Designing a minibinder against a Pseudomonas cupin protein

The target is a cupin domain-containing protein from an unclassified Pseudomonas, and the sequence used here may be just one domain of it.

Target sequence: MSNTIHFKRDEMVYSSYGGQPLNRAAICRLVGTDESQTMGAGIAYFDDISINWTVLYDELIVVLEGEFELVLGETTIAAKPGDVIWIPEKTPLAYSGKKAKVFYALYPVNWSN

The site combines strands and loops, and offers aromatic, polar and charged side chains along with exposed backbone. Facing it is a 63-residue binder that uses two helices and the loop between them.

Starting binder sequence: MSKPEMYRKMIQKVEYTINILEEMLVFGAASMSKEEIAEVKRQLKEARALRKMYKQLLRAAKQ

Predicted starting complex, target first:
Amino acid sequence: MSNTIHFKRDEMVYSSYGGQPLNRAAICRLVGTDESQTMGAGIAYFDDISINWTVLYDELIVVLEGEFELVLGETTIAAKPGDVIWIPEKTPLAYSGKKAKVFYALYPVNWSN
Amino acid sequence: MSKPEMYRKMIQKVEYTINILEEMLVFGAASMSKEEIAEVKRQLKEARALRKMYKQLLRAAKQ
């Protein structure tokens, strides 16, 4: 059974994402398969980069800082702090932004098993 | 460097490996044999086990 966890901002550790340097694309996984059997969550950062991905999970994104962009084929959603984006599974996309920090939640956490 | 800082860096490195392996499953699976996909999933399982171990060590070191 999982315990309640307080993830303190100053203890969050980011890892490079999409094969990019930390200052261009990074993710801090907070709730993964170690913590949860259902949802996952973390924080991602994008700066002057576009990262192609296909979500194999449902995803909610809340923009925390900066200018976030979600590229969906020929459409681009530009999002500001406080905006929320719902992304259903099997959506091809690109994550992009200018100093963009986002919170994400996803289901299911074990999507890559 | 302190023990907590050391374990955080180890977790960071393992998370990077997990990110690469997951990217392979998302984009590379169509060009991979069943055996290659199974090997990626085996490596993911090992990396997750290592991450769990470092997280346990980090918790113990933080008191």
């Amino acid at each position: 059974m999982s315990n309640t966890i307080h993830f303190k901002r100053d203890e969050m550790v980011y890892s490079s994402y999409g094969g990019q340097p930390l200052n261009r694309a990074a993710i801090c996984r907070l709730v993964g398969t170690d913590e949860s059997q259902t949802m996952g969550a973390g924080i991602a950062y994008f700066d002057d980069i576009s990262i192609n991905w296909t979500v194999l999970y449902d995803e909610l994104i809340v923009v925390l800082e900066g200018e976030f962009e979600l590229v969906l084929g020929e459409t681009t959603i530009a999002a500001k702090p406080g905006d929320v984006i719902w992304i259903p599974e099997k959506t091809p996309l690109a994550y992009s932004g200018k100093k963009a920090k986002v919170f994400y939640a996803l289901y299911p956490v074990n999507w890559s098993n | 460097m302190s023990k907590p800082e050391m374990y955080r860096k180890m977790i960071q490195k393992v998370e990077y490996t997990i990110n690469i392996l997951e990217e392979m499953l998302v984009f590379g699976a169509a060009s991979m044999s069943k055996e290659e996909i199974a090997e990626v999933k085996r490596q993911l399982k090992e990396a997750r086990a290592l991450r769990k171990m470092y997280k346990q060590l980090l918790r113990a070191a933080k008191q």

All structures and binding effects here are computed estimates that only experiments could confirm. Every mutation is in the binder, and each variant is compared with the template, the best design up to that point.

Problem: On helix 1, binder R8 forms a salt bridge with target E11 and touches V13, while binder N19 hydrogen-bonds to target R29 and the S16 backbone. What do R8G and N19T do together?

Solution: They give a predicted loss. G8 makes no lasting contact, and T19 keeps the bond to target R29 but trades the backbone bond for contact with Y17. Either missing polar interaction could be responsible.

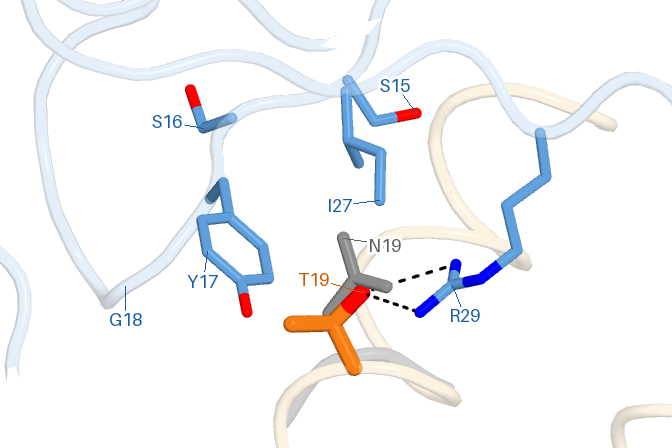
N19T near target S16, Y17 and R29, with the old side chain gray, the new one orange and target residues blue. Each close-up shows one of several predicted models, with close polar atoms joined by dashes; the text follows the consensus of the predictions, so the two can differ.

Problem: Binder E22, on helix 1, pairs with target R29, hydrogen-bonds to S112 and lies against W111. What happens with E22Y plus R8F, which replaces the partner of target E11?

Solution: The predicted loss is large, and the binder cannot be placed reliably. Neither aromatic ring can form a salt bridge, a plausible cause, though their effects cannot be separated.

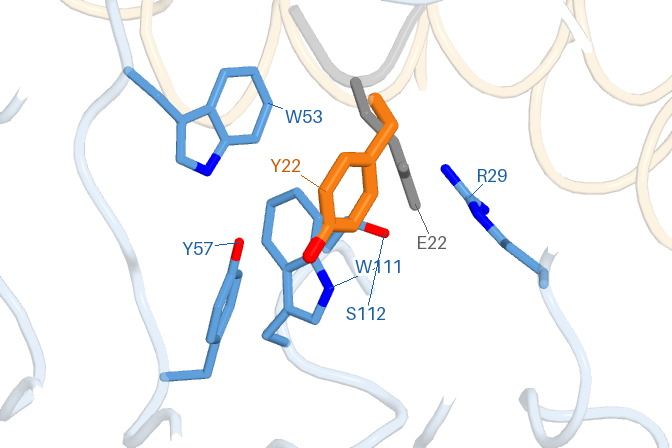
E22Y near target R29, W111 and S112, with the variant laid onto the earlier design's pose.

Problem: How does E22P fare alone, changing that same partner of target R29 and S112?

Solution: It is predicted to be very harmful, again leaving the binding geometry uncertain. Proline removes the negative charge and also disrupts helical hydrogen bonding, so the damage may involve both the interface and the helix.

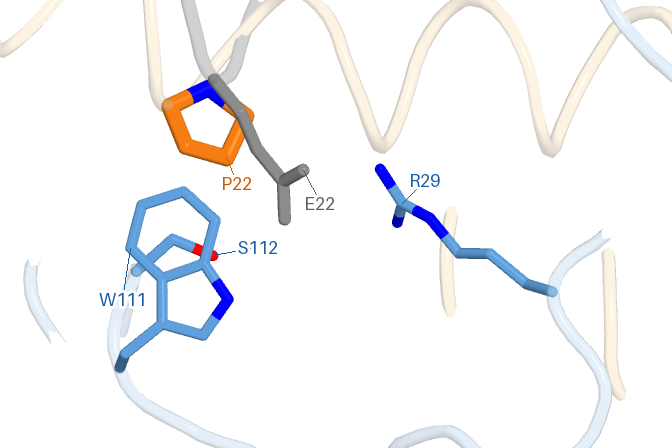
E22P near target R29, W111 and S112, with the variant laid onto the earlier design's pose.

Problem: Binder F27, in the loop, rests on target N52 and W53, and binder L44, on helix 2, only grazes target S112. What follows from F27P with L44I?

Solution: A predicted gain makes this the new template. P27 lies against target L56, while I44 still just grazes S112. Binder N19 picks up target I27, and binder V26 leaves target W111. Proline may steady the loop, but the credit belongs to the pair.

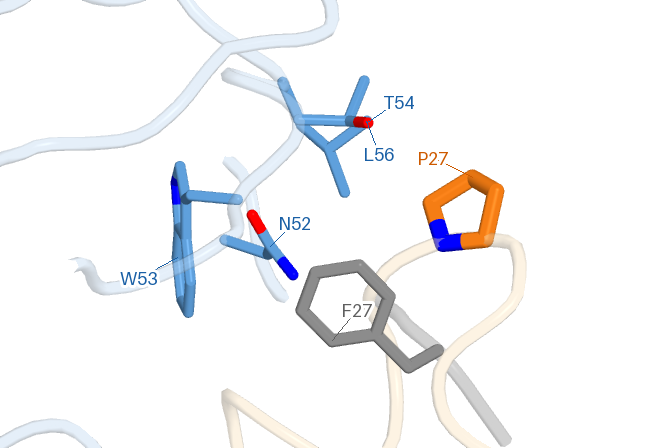
F27P beside target N52, W53, T54 and L56.

Problem: Binder E23, on helix 1, now touches target G18 and W53 and hydrogen-bonds to the G18 backbone. What does E23F change?

Solution: It is predicted to be harmless, with no clear gain, so the template stays. F23 loses the hydrogen bond but nestles against target G18, I51 and W53. Added nonpolar contact may offset the lost bond.

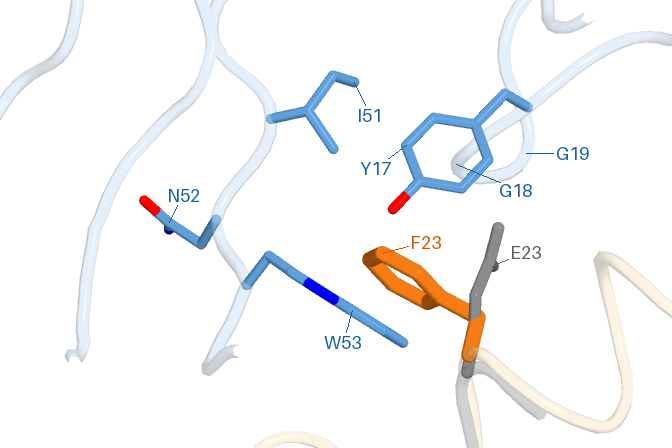
E23F among target G18, I51 and W53.

Problem: On helix 2, binder R48 hydrogen-bonds to target S112 and N113, and binder K62 pairs with target E11. How do R48N and K62H fare?

Solution: The result is a predicted loss. N48 only brushes target T33 and D34, and H62 has no stable partner. Binder K45 gains contact with target N113, but binder E15 loses its salt bridge to target R29. The shorter side chains may fail to reach the old partners.

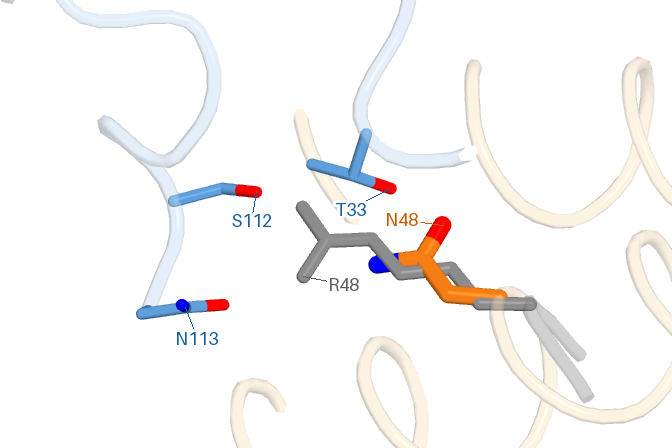
R48N near target T33, S112 and N113.

Problem: Binder K55, on helix 2, forms salt bridges with target D34 and E35. What is the effect of K55H?

Solution: This mutation is predicted to be harmful. H55 keeps no consistent contact with the target. Histidine is shorter than lysine and mostly uncharged at neutral pH, which probably suits this acidic loop poorly.

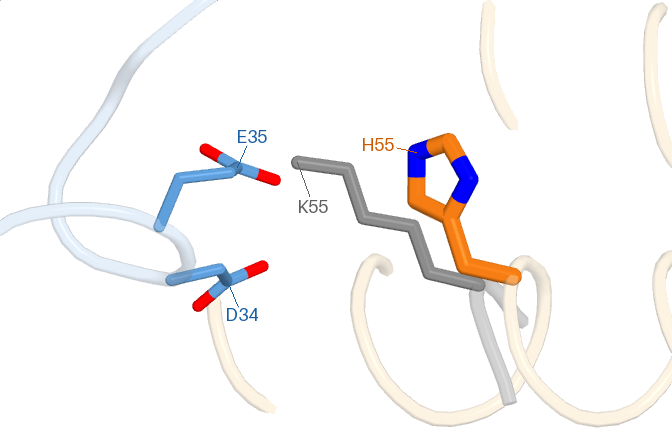
K55H opposite target D34 and E35.

Problem: Binder R51, on helix 2, hydrogen-bonds to target T33 and pairs with D34, while lying near the like-charged R29. Binder K52 scarcely reaches target D34. What comes of R51F with K52R?

Solution: A large predicted loss follows. F51 hardly meets target D34, although R52 now forms a salt bridge with it, and contacts along helix 1 shift. A neighboring charge apparently cannot replace what R51 provides.

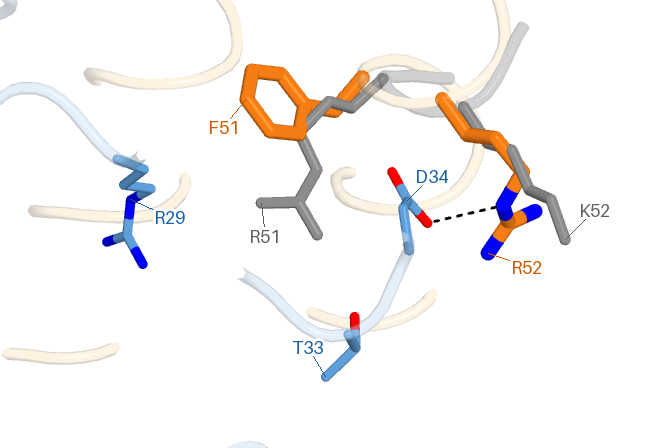
R51F and K52R near target R29, T33 and D34.

Problem: And what of R51K alone, at that same contact with target T33 and D34?

Solution: It too is predicted to be very harmful. K51 only skims target D34, and the T33 bond is gone. Binder N19 also loses contact with target I27, and binder K55 sits less closely on target D34. Charge alone seems insufficient: arginine's reach and its flat, hydrogen-bonding guanidinium group probably matter.

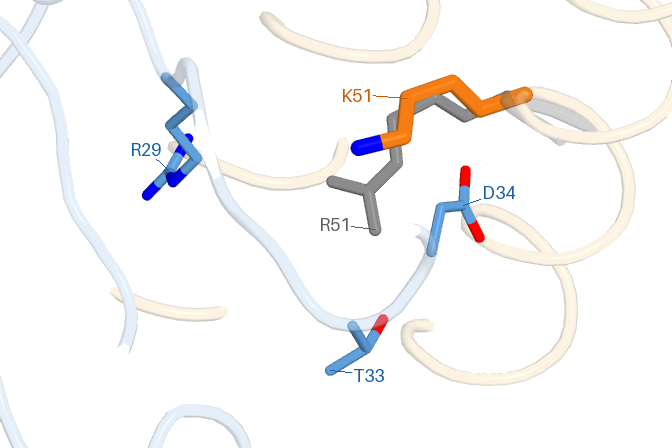
R51K near target R29, T33 and D34.

Problem: In this template, binder R8 touches target V13, and binder E15, on helix 1, forms a salt bridge with target R29. What do R8V and E15M do?

Solution: They bring a large predicted loss, with no dependable placement of the binder. Methionine cannot balance the charge of target R29, which makes E15M a suspect, though this pair does not isolate it.

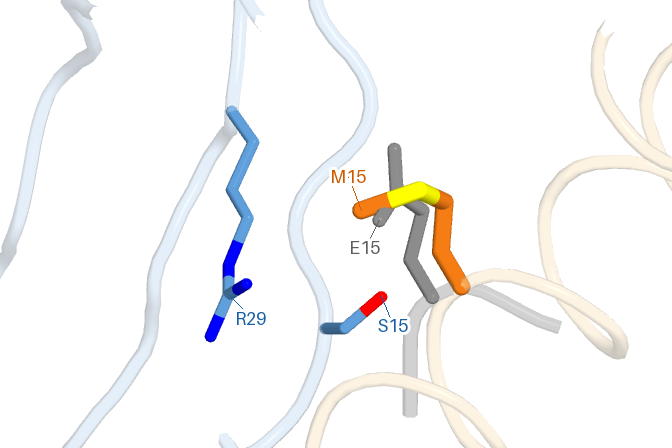
E15M near target S15 and R29.

Problem: Binder N19 touches target I27 and hydrogen-bonds to R29 and the S16 backbone. How does N19Y fare with R8D, at the contact with target V13?

Solution: The pair is predicted to be harmful, and the binder docks differently. Y19 lies against target G18 and I51 and bonds to the N52 backbone, while D8 brushes target S16 and L22. Tyrosine may be too bulky for the original arrangement, though the charge reversal could also contribute.

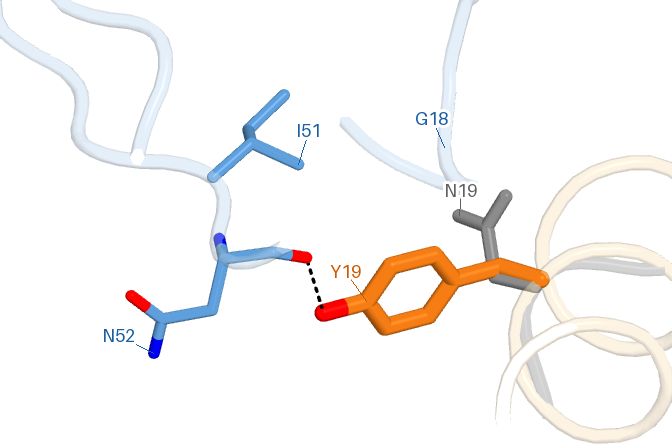
N19Y near target G18, I51 and N52, with the old binder laid onto the new pose.

Problem: Binder R8 rests on target V13, and binder K55 lies against target D34, pairing with it and E35. What happens with R8Q and K55R?

Solution: There is a large predicted loss. R55 keeps the salt bridges but fits less snugly against target D34, Q8 hardly reaches target V13, and binder N19 leaves target I27. These modest changes do not explain so large an effect.

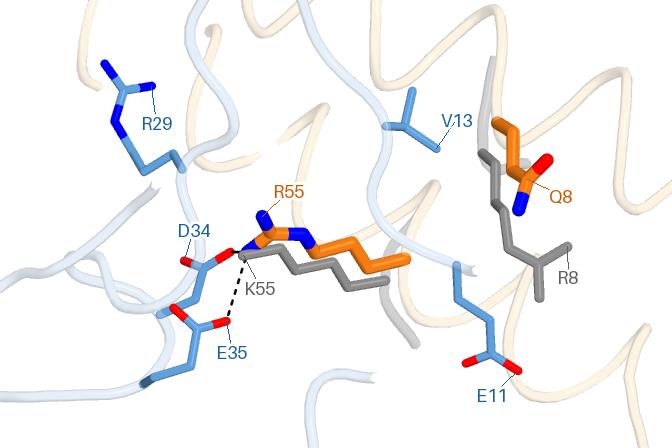
K55R and R8Q, with target V13, D34 and E35 among the residues shown.

Problem: What about R8V, at the target V13 contact, combined with E23Y, where the glutamate touches target W53 and bonds to the G18 backbone?

Solution: This variant is predicted to be harmless but no better, and is not kept. V8 only grazes target V13, and Y23 lies on target G18 and W53 without the hydrogen bond. Position 23 again seems to tolerate a ring. Since R8V is tolerated here, suspicion for the earlier R8V and E15M result falls more on E15M.

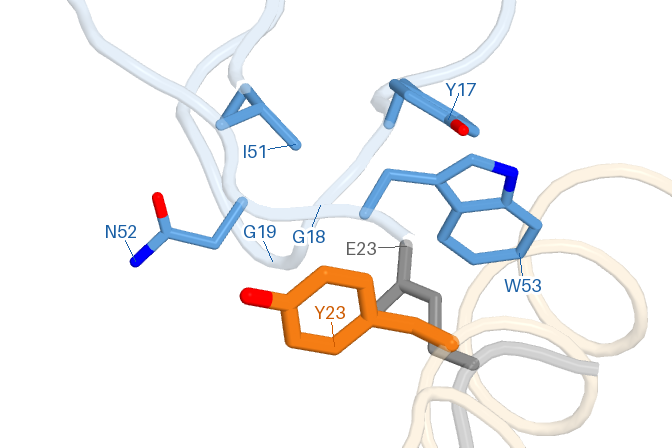
E23Y beside target G18 and W53.

Problem: Binder N19 and E22 both engage target R29, and also bond to the target's S16 backbone and S112, respectively. What is the effect of N19M with E22N?

Solution: The pair is predicted to be very harmful, and no reliable complex emerges. Methionine cannot reproduce the amide's hydrogen bonds, and asparagine lacks glutamate's charge. Together they probably dismantle the polar network around target R29.

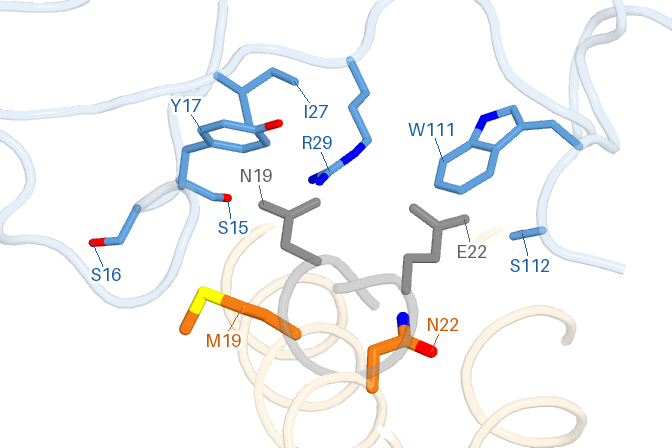
N19M and E22N near target S16, I27, R29 and S112.

Problem: Binder V26, in the loop, sits against target W53 and T54. What does V26H do?

Solution: It is predicted to be helpful and joins the template. H26 keeps those contacts, reaches target N52 and hydrogen-bonds to the T54 backbone. Binder P27 gains target T54, and binder E23 trades target W53 for Y17. A polar ring likely suits this strand because it can both cover the surface and bond to it.

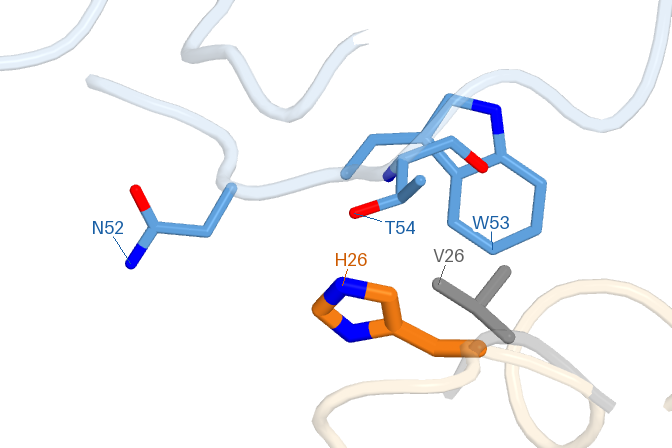
V26H against target N52, W53 and T54.

Problem: Binder I44 only grazes target S112. What happens when I44L restores the starting residue?

Solution: The reversal gives a predicted loss, so I44 stays. L44 is just as marginal a contact. Binder R8 regains target E11, but binder E23, L25 and H26 lose contact with target Y17, S112 and N52, respectively. Isoleucine may act indirectly by positioning the helices and loop, and it may have contributed to the earlier gain with F27P.

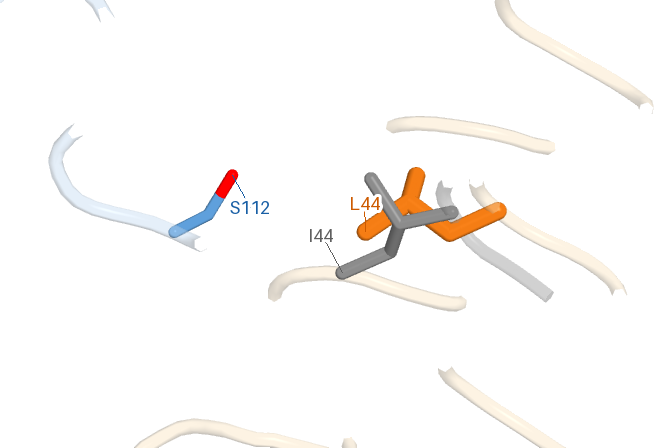
I44L near target S112.

Problem: Binder E23 touches target Y17 and bonds to the G18 backbone, while binder R48 bonds to target S112 and N113. How do E23Q and R48Q fare?

Solution: They give a predicted gain, and both are kept. Q23 hydrogen-bonds to target Y17 and also rests on G18 and W53, while Q48 retains the bond to target N113. Binder K45 and K52 gain contact with target N113 and D34, respectively, although binder H26 and K41 lose their bonds to the target backbone. Glutamine may offer suitable reach and hydrogen bonding at both sites, but neither mutation is tested alone.

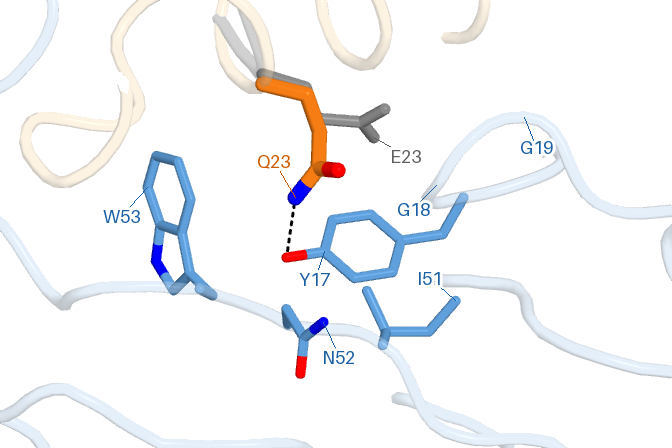
E23Q among target Y17, G18 and W53.

This variant is the best design overall. It carries E23Q, V26H, F27P, L44I and R48Q, is predicted to bind far better than the start, and has a confidently modelled interface.

Final binder sequence: MSKPEMYRKMIQKVEYTINILEQMLHPGAASMSKEEIAEVKRQIKEAQALRKMYKQLLRAAKQ

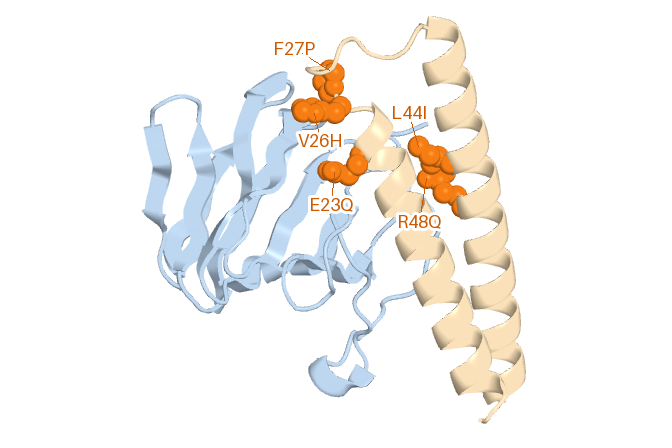
The whole final complex, with the target pale blue, the binder pale orange and side chains that differ from the start as orange spheres.

What does this target want from a binder? The predictions favor a polar network around target R29, with glutamates at binder positions 15 and 22 and asparagine at 19, although much of that evidence comes from paired mutations. At the target's T33, D34 and E35 loop, they favor arginine at binder position 51 and lysine at 55.

Along target N52 to L56, the predictions favor histidine at binder position 26 and, as part of a pair, proline at 27. Isoleucine is preferred to leucine at 44 despite its minimal direct contact. Glutamines at 23 and 48 do well together, facing target Y17 and N113, and position 23 also tolerates aromatic rings.

The predictions argue against proline at binder position 22, removing the partners of target R29, and replacing R51 or K55. Even exchanges between lysine and arginine deserve caution, since keeping a charge does not guarantee keeping the fit.